Fitting a nanobody to the helices of a transposase

How does a binder grip a surface made mostly of oily side chains, with only a few charges among them? Such side chains offer no hydrogen bonds, so much depends on matching their shape. That is the problem posed by this largely helical site on a bacterial transposase InsH N-terminal domain-containing protein.

Target sequence: MRGSKNRQSAMFYAIRTEHFVPADHPLRPIKKMVDAELARLNDRFNAAYSNIGRPSVPPEHLIKATLLQALYSIRSERKLCEDIAADMRLRWFLDMKPDDPVFDHSTFTKNRDRFHEHGLM

Starting nanobody: EVQLVESGGGLVQAGGSLGLSCSASGLTSSPILMGWYRQAPGKQREFVARILNSGITEYADTVKGRFTISRDNAKNTVYLQMNSLKPEDTAVYYCSSLGRGLFLYWGQGTLVTVSS

Predicted complex (target, then binder):
Amino acid sequence: MRGSKNRQSAMFYAIRTEHFVPADHPLRPIKKMVDAELARLNDRFNAAYSNIGRPSVPPEHLIKATLLQALYSIRSERKLCEDIAADMRLRWFLDMKPDDPVFDHSTFTKNRDRFHEHGLM
Amino acid sequence: EVQLVESGGGLVQAGGSLGLSCSASGLTSSPILMGWYRQAPGKQREFVARILNSGITEYADTVKGRFTISRDNAKNTVYLQMNSLKPEDTAVYYCSSLGRGLFLYWGQGTLVTVSS
Repeated sequence: MRGSKNRQSAMFYAIRTEHFVPADHPLRPIKKMVDAELARLNDRFNAAYSNIGRPSVPPEHLIKATLLQALYSIRSERKLCEDIAADMRLRWFLDMKPDDPVFDHSTFTKNRDRFHEHGLM
Repeated sequence: EVQLVESGGGLVQAGGSLGLSCSASGLTSSPILMGWYRQAPGKQREFVARILNSGITEYADTVKGRFTISRDNAKNTVYLQMNSLKPEDTAVYYCSSLGRGLFLYWGQGTLVTVSS
């Protein structure tokens, strides 16, 4: 079945990104707690987007990228995007495939302003 | 209203020690993690240390082996023991807390000055 093959591909892909993250990496416990909190907030995101339309950067990505910038004192949104592009561990934290495009910094800023305007951040 | 209040800052000679503490109030539930950042004059704020509810810790490379973070989960209080202090540790030290809802709260800061 086509759906089964696609799920297997996604499983292998997720395992491959995690393979590059050491077992004792500090982001592992942080990711676990952040992902659990994002699951709790899901209904709030869905309600907000039914009113204003879906942004180009998913709210989960936006929140997690903003947290990475704060957690590691990354000096700019441009630097944040560069670091995500080059670092498999950050891509893993964001649930990105190695070949997923990284949002550009201006799109990130625009989505953050819109997210803030509607009380999501 | 969530408030973080740092204390313990001051002047200390190089090689000396200083303990900081930070009390969090107004939280509706235990924070996901608490930590310390610092900002030296003319520099960007930088990560120092953090601790999760579970006790798992992370340190900036520049402070490993010299600083120890700890926490009292019942009091929502985080501590930073700073040993073998260097003049480059001079900064305003800020407490932070990552709450449920994924909002990062900041304290007002406490000044640490390390004289040579």

All structures and verdicts on binding here are computed predictions, not measurements. Residues are numbered sequentially along each chain, without an antibody numbering scheme. Every swap is in the binder, whose three binding loops are CDR1, CDR2 and CDR3. Each candidate is built from and compared with the reference, the best design so far.

1. Where does a candidate with Ile56 to Ser, Leu98 to Val and Leu102 to Pro land relative to the reference? Far below it, with no reliable predicted pose. In the reference, CDR3's Leu102 lies against the target's Val34, Glu37, Leu38 and Ile63, while Leu98 meets its Leu67 and CDR2's Ile56 its Pro29. All three replacements are smaller, which probably leaves gaps.

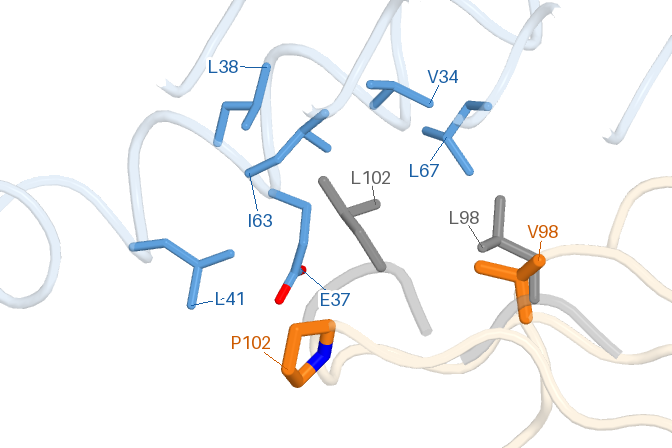
Leu102 to Pro and Leu98 to Val, overlaid on the reference pose near Val34, Ile63 and Leu67, with old side chains gray, new ones orange and target residues blue. In every panel, a dashed line is a polar contact in that particular model; a bond that most other predictions lack is treated as absent in the text.

2. Are Ile32 to Thr and Leu52 to Phe harmful or helpful to the complex? Harmful, the prediction says. In CDR1, Thr32 still touches the target's Met33. But where Leu52 spans the target's Pro29, Ile30 and Met33, Phe52 reaches only the first two, and framework Tyr37 loses its hydrogen bond to the target's Ala70 backbone. The rigid ring may fit less well.

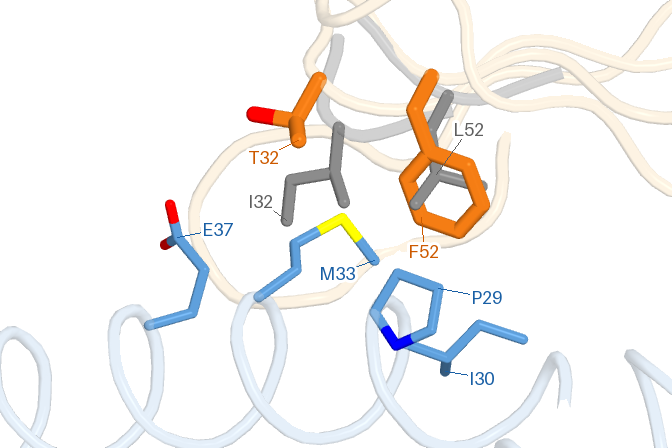
Leu52 to Phe and Ile32 to Thr beside the target's Pro29, Ile30 and Met33.

3. Do Arg50 to Thr and Ile56 to Phe make a gain, a loss or no difference? A large predicted loss, with no dependable pose. CDR2's Arg50 rests on the target's Leu71 and hydrogen-bonds to its backbone. Threonine is probably too short for that, though the added bulk at 56 could also matter.

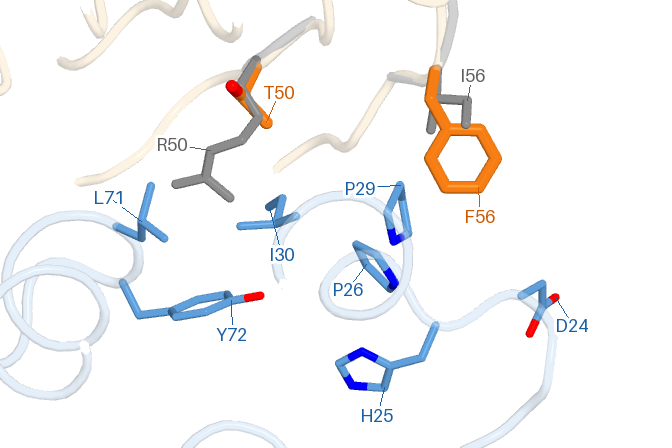
Arg50 to Thr and Ile56 to Phe, overlaid on the reference pose near Pro29 and Leu71.

4. Would you agree that Phe103 to Thr with Leu104 to Phe makes a better binder? Yes, it is predicted to bind better, and it becomes the reference. In CDR3, Leu104 only grazes the target's Ala70, whereas Phe104 presses against both Ala70 and Leu71. Leu102 also picks up the target's Leu41, and the framework's hydrogen bonds rearrange. Position 103 makes no steady contact either way, so the ring's broader oily surface at 104 is a plausible, though unisolated, cause.

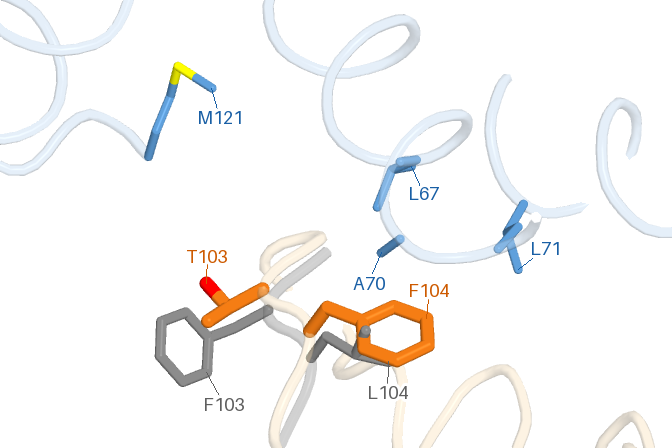
Leu104 to Phe and Phe103 to Thr with the target's Leu67, Ala70 and Leu71.

5. With Arg50 to Met, Glu58 to Met and Leu102 to Tyr, is binding predicted to drop? Yes, steeply, and no convincing pose emerges. Methionine cannot supply Arg50's hydrogen bond, and it removes the charge from CDR2's Glu58, beside the target's Pro26. Tyrosine may also be too bulky for Leu102's niche.

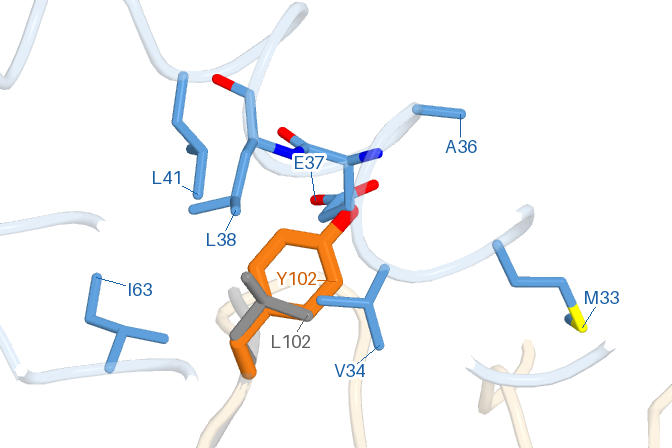
Leu102 to Tyr, overlaid on the reference pose near Val34, Leu38, Leu41 and Ile63.

6. Where do Asn53 to Thr, Leu98 to Ser and Arg100 to Asn place the candidate? Far below the reference, without a firm predicted pose. CDR2's Asn53 hardly meets the target, so the CDR3 swaps are likelier causes. Serine offers little oily surface to the target's Leu67, and asparagine lacks the length and positive charge that Arg100 brings to its Glu37.

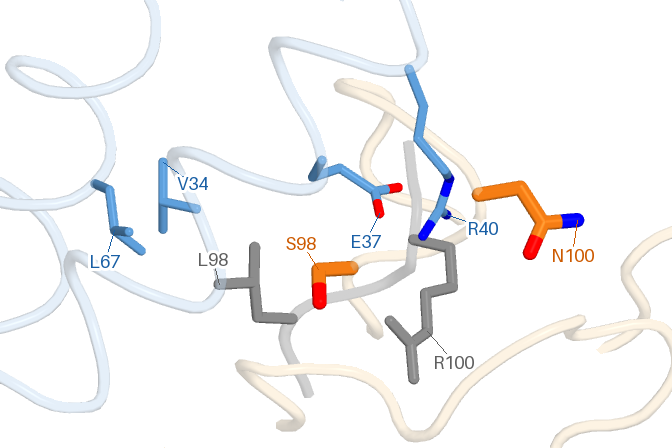
Arg100 to Asn and Leu98 to Ser near the target's Glu37, Arg40 and Leu67.

7. Do Ile32 to Tyr, Leu33 to Thr and Leu52 to Phe harm or help? They are predicted to do great harm, leaving the pose uncertain. These binder residues cover the target's Pro29, Ile30, Met33 and Glu37. Two rings may crowd that stretch, while threonine offers its Ile30 less than CDR1's Leu33 does.

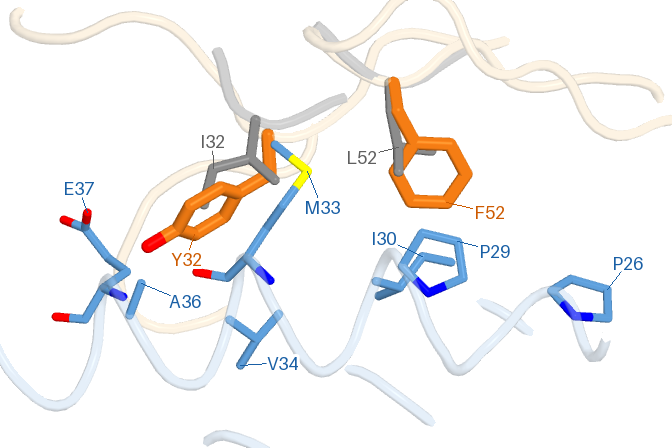
Leu52 to Phe and Ile32 to Tyr, overlaid on the reference pose near Pro29, Met33 and Glu37.

8. Is the set Ile56 to Leu, Glu58 to Lys and Phe104 to Leu a gain, a loss or neutral? A heavy predicted loss, with no trustworthy pose. It removes the ring from the target's Ala70 and Leu71. Yet the starting design holds its pose with Leu104, so the reversed charge near the target's Pro26 or the altered branching near its Pro29 probably contributes.

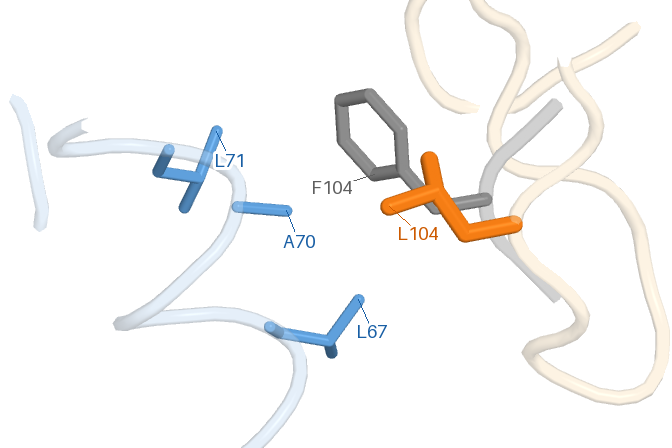
Phe104 to Leu beside the target's Leu67, Ala70 and Leu71.

9. Is it fair to call a candidate with Leu33 to Asp, Asn53 to Val and Leu98 to Pro a better binder? No, it is predicted to bind far worse and finds no settled pose. Aspartate puts a charge where leucine meets the target's oily Ile30. Proline may bend CDR3 and forfeit the contact with the target's Leu67.

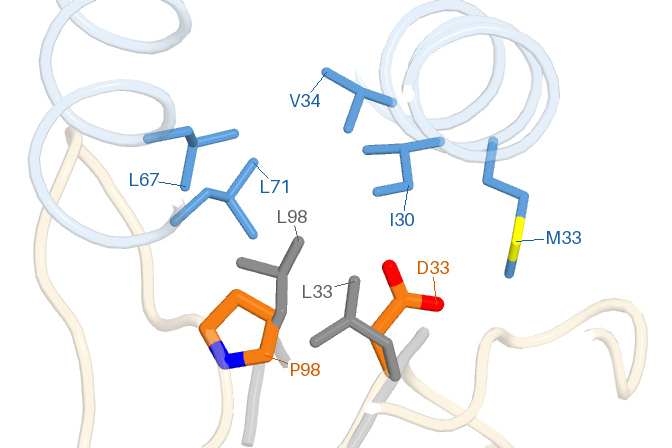
Leu33 to Asp and Leu98 to Pro, overlaid on the reference pose near Ile30 and Leu67.

10. Suppose we make Gly101 to Asn, Thr103 to Phe and Phe104 to Leu: is binding predicted to drop? Yes. Asn101 only brushes the target's Leu41, and Phe103 finds its Met121. Leu104, however, skims the target's Ala70 and misses its Leu71, while Leu52 lets go of its Met33. This again suggests that the ring is useful at 104.

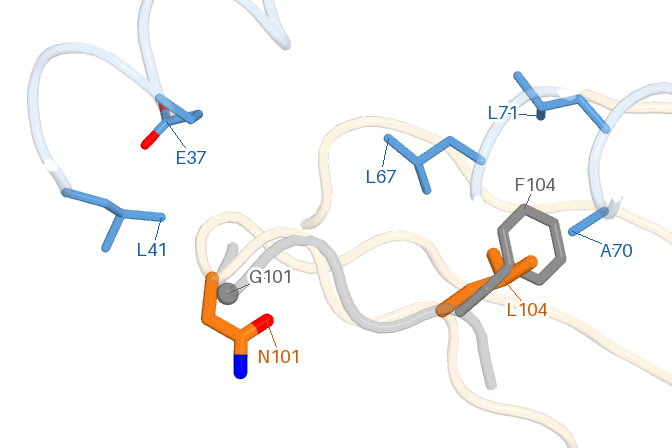
Phe104 to Leu and Gly101 to Asn near the target's Glu37, Leu41, Ala70 and Leu71.

11. Where does Ile32 to Leu with Leu102 to Ile land? About on par in the prediction, so the reference stays. Leu32 keeps the target's Met33 but loses its Glu37. Ile102 gives up the target's Leu38 and Leu41 and gains its Leu67, and Phe104 shifts from Leu71 toward Leu67. Both swaps preserve size and oiliness, which may explain the tolerance.

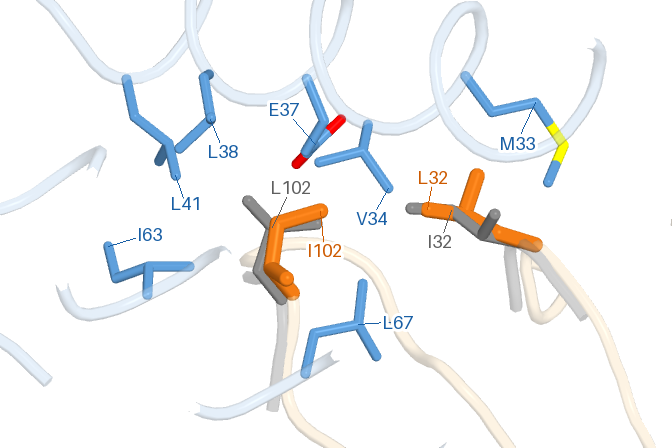
Leu102 to Ile and Ile32 to Leu with the target's Met33, Val34, Ile63 and Leu67.

12. Are Asn53 to Ser, Glu58 to Asp and Gly99 to Ala harmful or helpful? Helpful, by prediction, and this candidate becomes the reference. The contacts do not explain why. Ser53 still grazes the target's Met33, Asp58 still meets its Pro26, and CDR3's Ala99 has no steady partner. Arg50 gains the target's Ile30, but both it and framework Gln44 lose a hydrogen bond to the target's backbone.

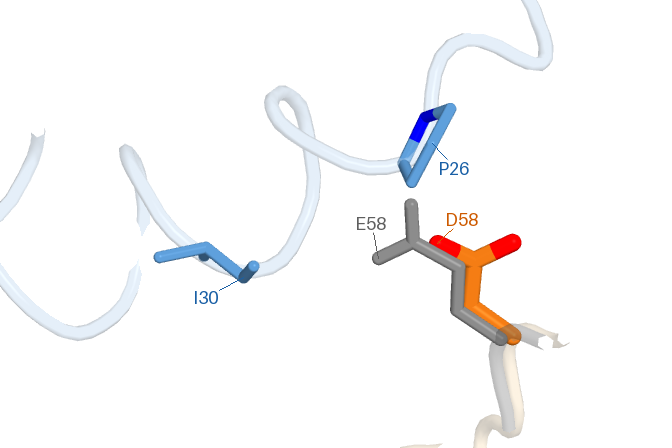
Glu58 to Asp beside the target's Pro26 and Ile30.

13. Do Ser30 to Arg and Phe104 to Tyr count as a gain, a loss or neutral? A large predicted loss, in a different pose. CDR1's position 30 has no steady contact before or after. Phe104 lies on the target's Leu67, Ala70 and Leu71, but Tyr104 ends up at its Pro26. The added hydroxyl may be hard to bury in the original oily patch.

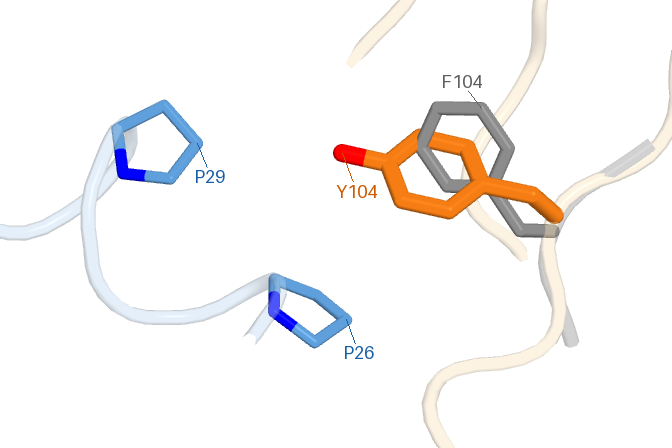
Phe104 to Tyr near the target's Pro26 and Pro29, with the old binder laid onto the new pose.

14. Would you agree that Leu52 to Ile with Arg100 to Trp improves binding? No, predicted binding is far worse and the pose is unresolved. Tryptophan replaces a flexible positive side chain with a bulky neutral one at the target's Glu37. Isoleucine's branching may also disturb the fit across the target's Pro29, Ile30 and Met33.

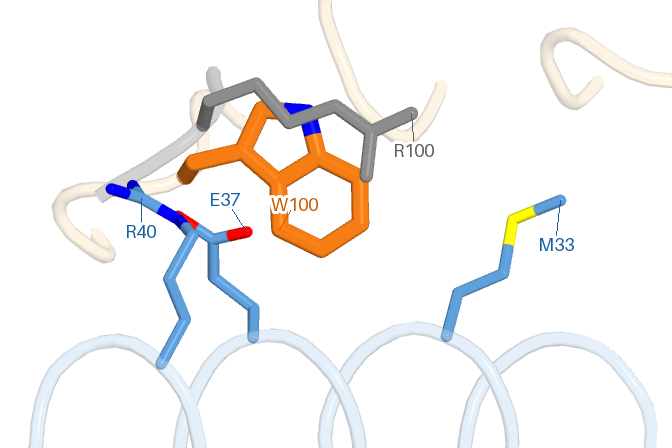
Arg100 to Trp, overlaid on the reference pose near Met33, Glu37 and Arg40.

15. Given Leu33 to Met, Arg50 to Asn and Leu98 to Val, should we expect binding to drop? Yes, it is predicted to fall sharply, and the pose changes. The binder's Met33 keeps the target's Ile30 and adds its Pro29. Position 50 moves from the target's Ile30 to its Met33, and position 98 from its Leu67 to its Pro26. The shorter side chains may no longer anchor the original arrangement.

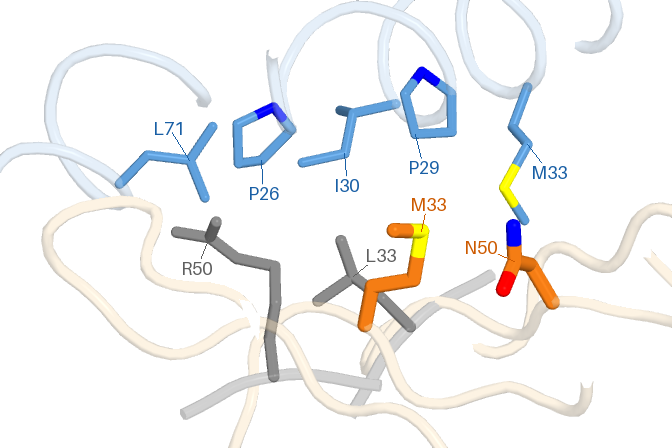
Leu33 to Met and Arg50 to Asn near the target's Pro29, Ile30 and Met33.

16. Where do Ile32 to Leu, Leu33 to Ile and Arg100 to Trp leave the candidate? Far below the reference, with no credible predicted pose. Leu32 is tolerated in candidate 11, which shifts suspicion to tryptophan at the target's Glu37 or the changed branching against its Ile30.

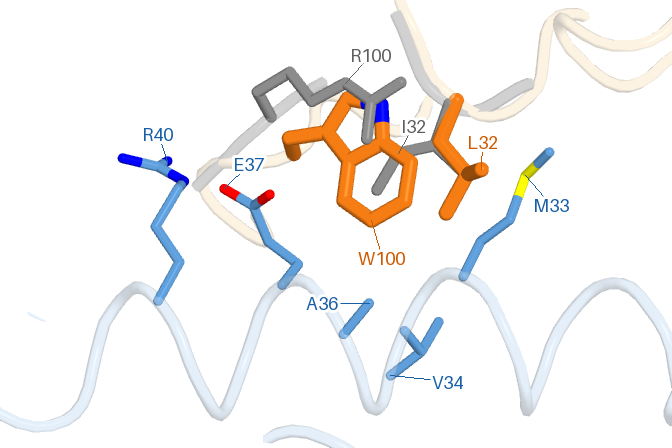
Arg100 to Trp and Ile32 to Leu, overlaid on the reference pose near Met33 and Glu37.

17. Do Leu52 to Trp and Asp58 to Leu harm or help the complex? The prediction is severe harm, with no clear pose. Tryptophan may overfill leucine's place on the target's Pro29, Ile30 and Met33, and leucine removes the acidic group beside its Pro26.

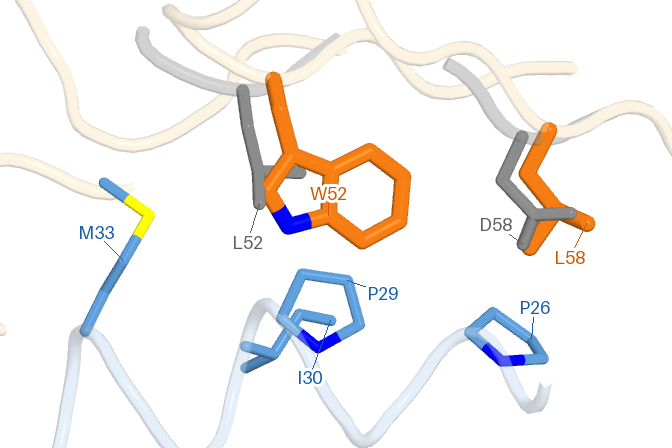
Leu52 to Trp and Asp58 to Leu near the target's Pro26, Pro29, Ile30 and Met33.

The best design is candidate 12, which carries Asn53 to Ser, Glu58 to Asp, Gly99 to Ala, Phe103 to Thr and Leu104 to Phe. It is predicted to bind far better than the start, with a confidently modelled interface.

Final sequence: EVQLVESGGGLVQAGGSLGLSCSASGLTSSPILMGWYRQAPGKQREFVARILSSGITDYADTVKGRFTISRDNAKNTVYLQMNSLKPEDTAVYYCSSLARGLTFYWGQGTLVTVSS

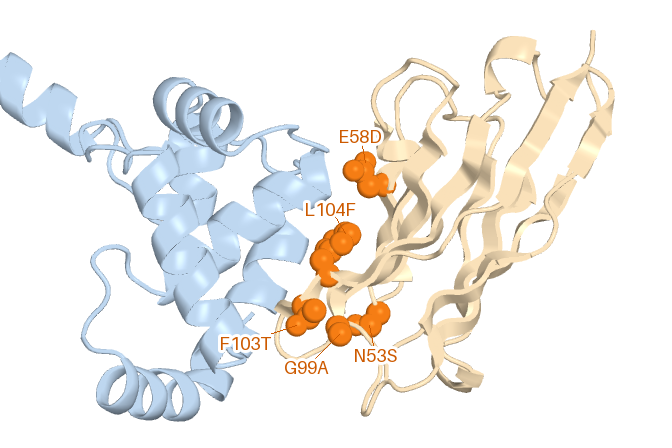
The final complex, with the target pale blue, the binder pale orange and side chains that differ from the start as orange spheres.

What does this target want? The predictions favor closely fitted oily side chains. In CDR3, that means leucine or isoleucine at 102 against the target's Val34 and Ile63, Leu98 on its Leu67, and Phe104 across its Leu67, Ala70 and Leu71. The binder's Ile32, Leu33, Leu52 and Ile56 cover the target's Pro29, Ile30 and Met33, while framework Tyr37 hydrogen-bonds to its Leu71 backbone.

The predictions also favor keeping arginine at 50 and 100 and an acidic residue at 58. They disfavor rings at 52, 100 and 102, smaller or polar residues at 33 and 98, and tyrosine at 104. Because swaps always come in groups, each of these preferences is an inference.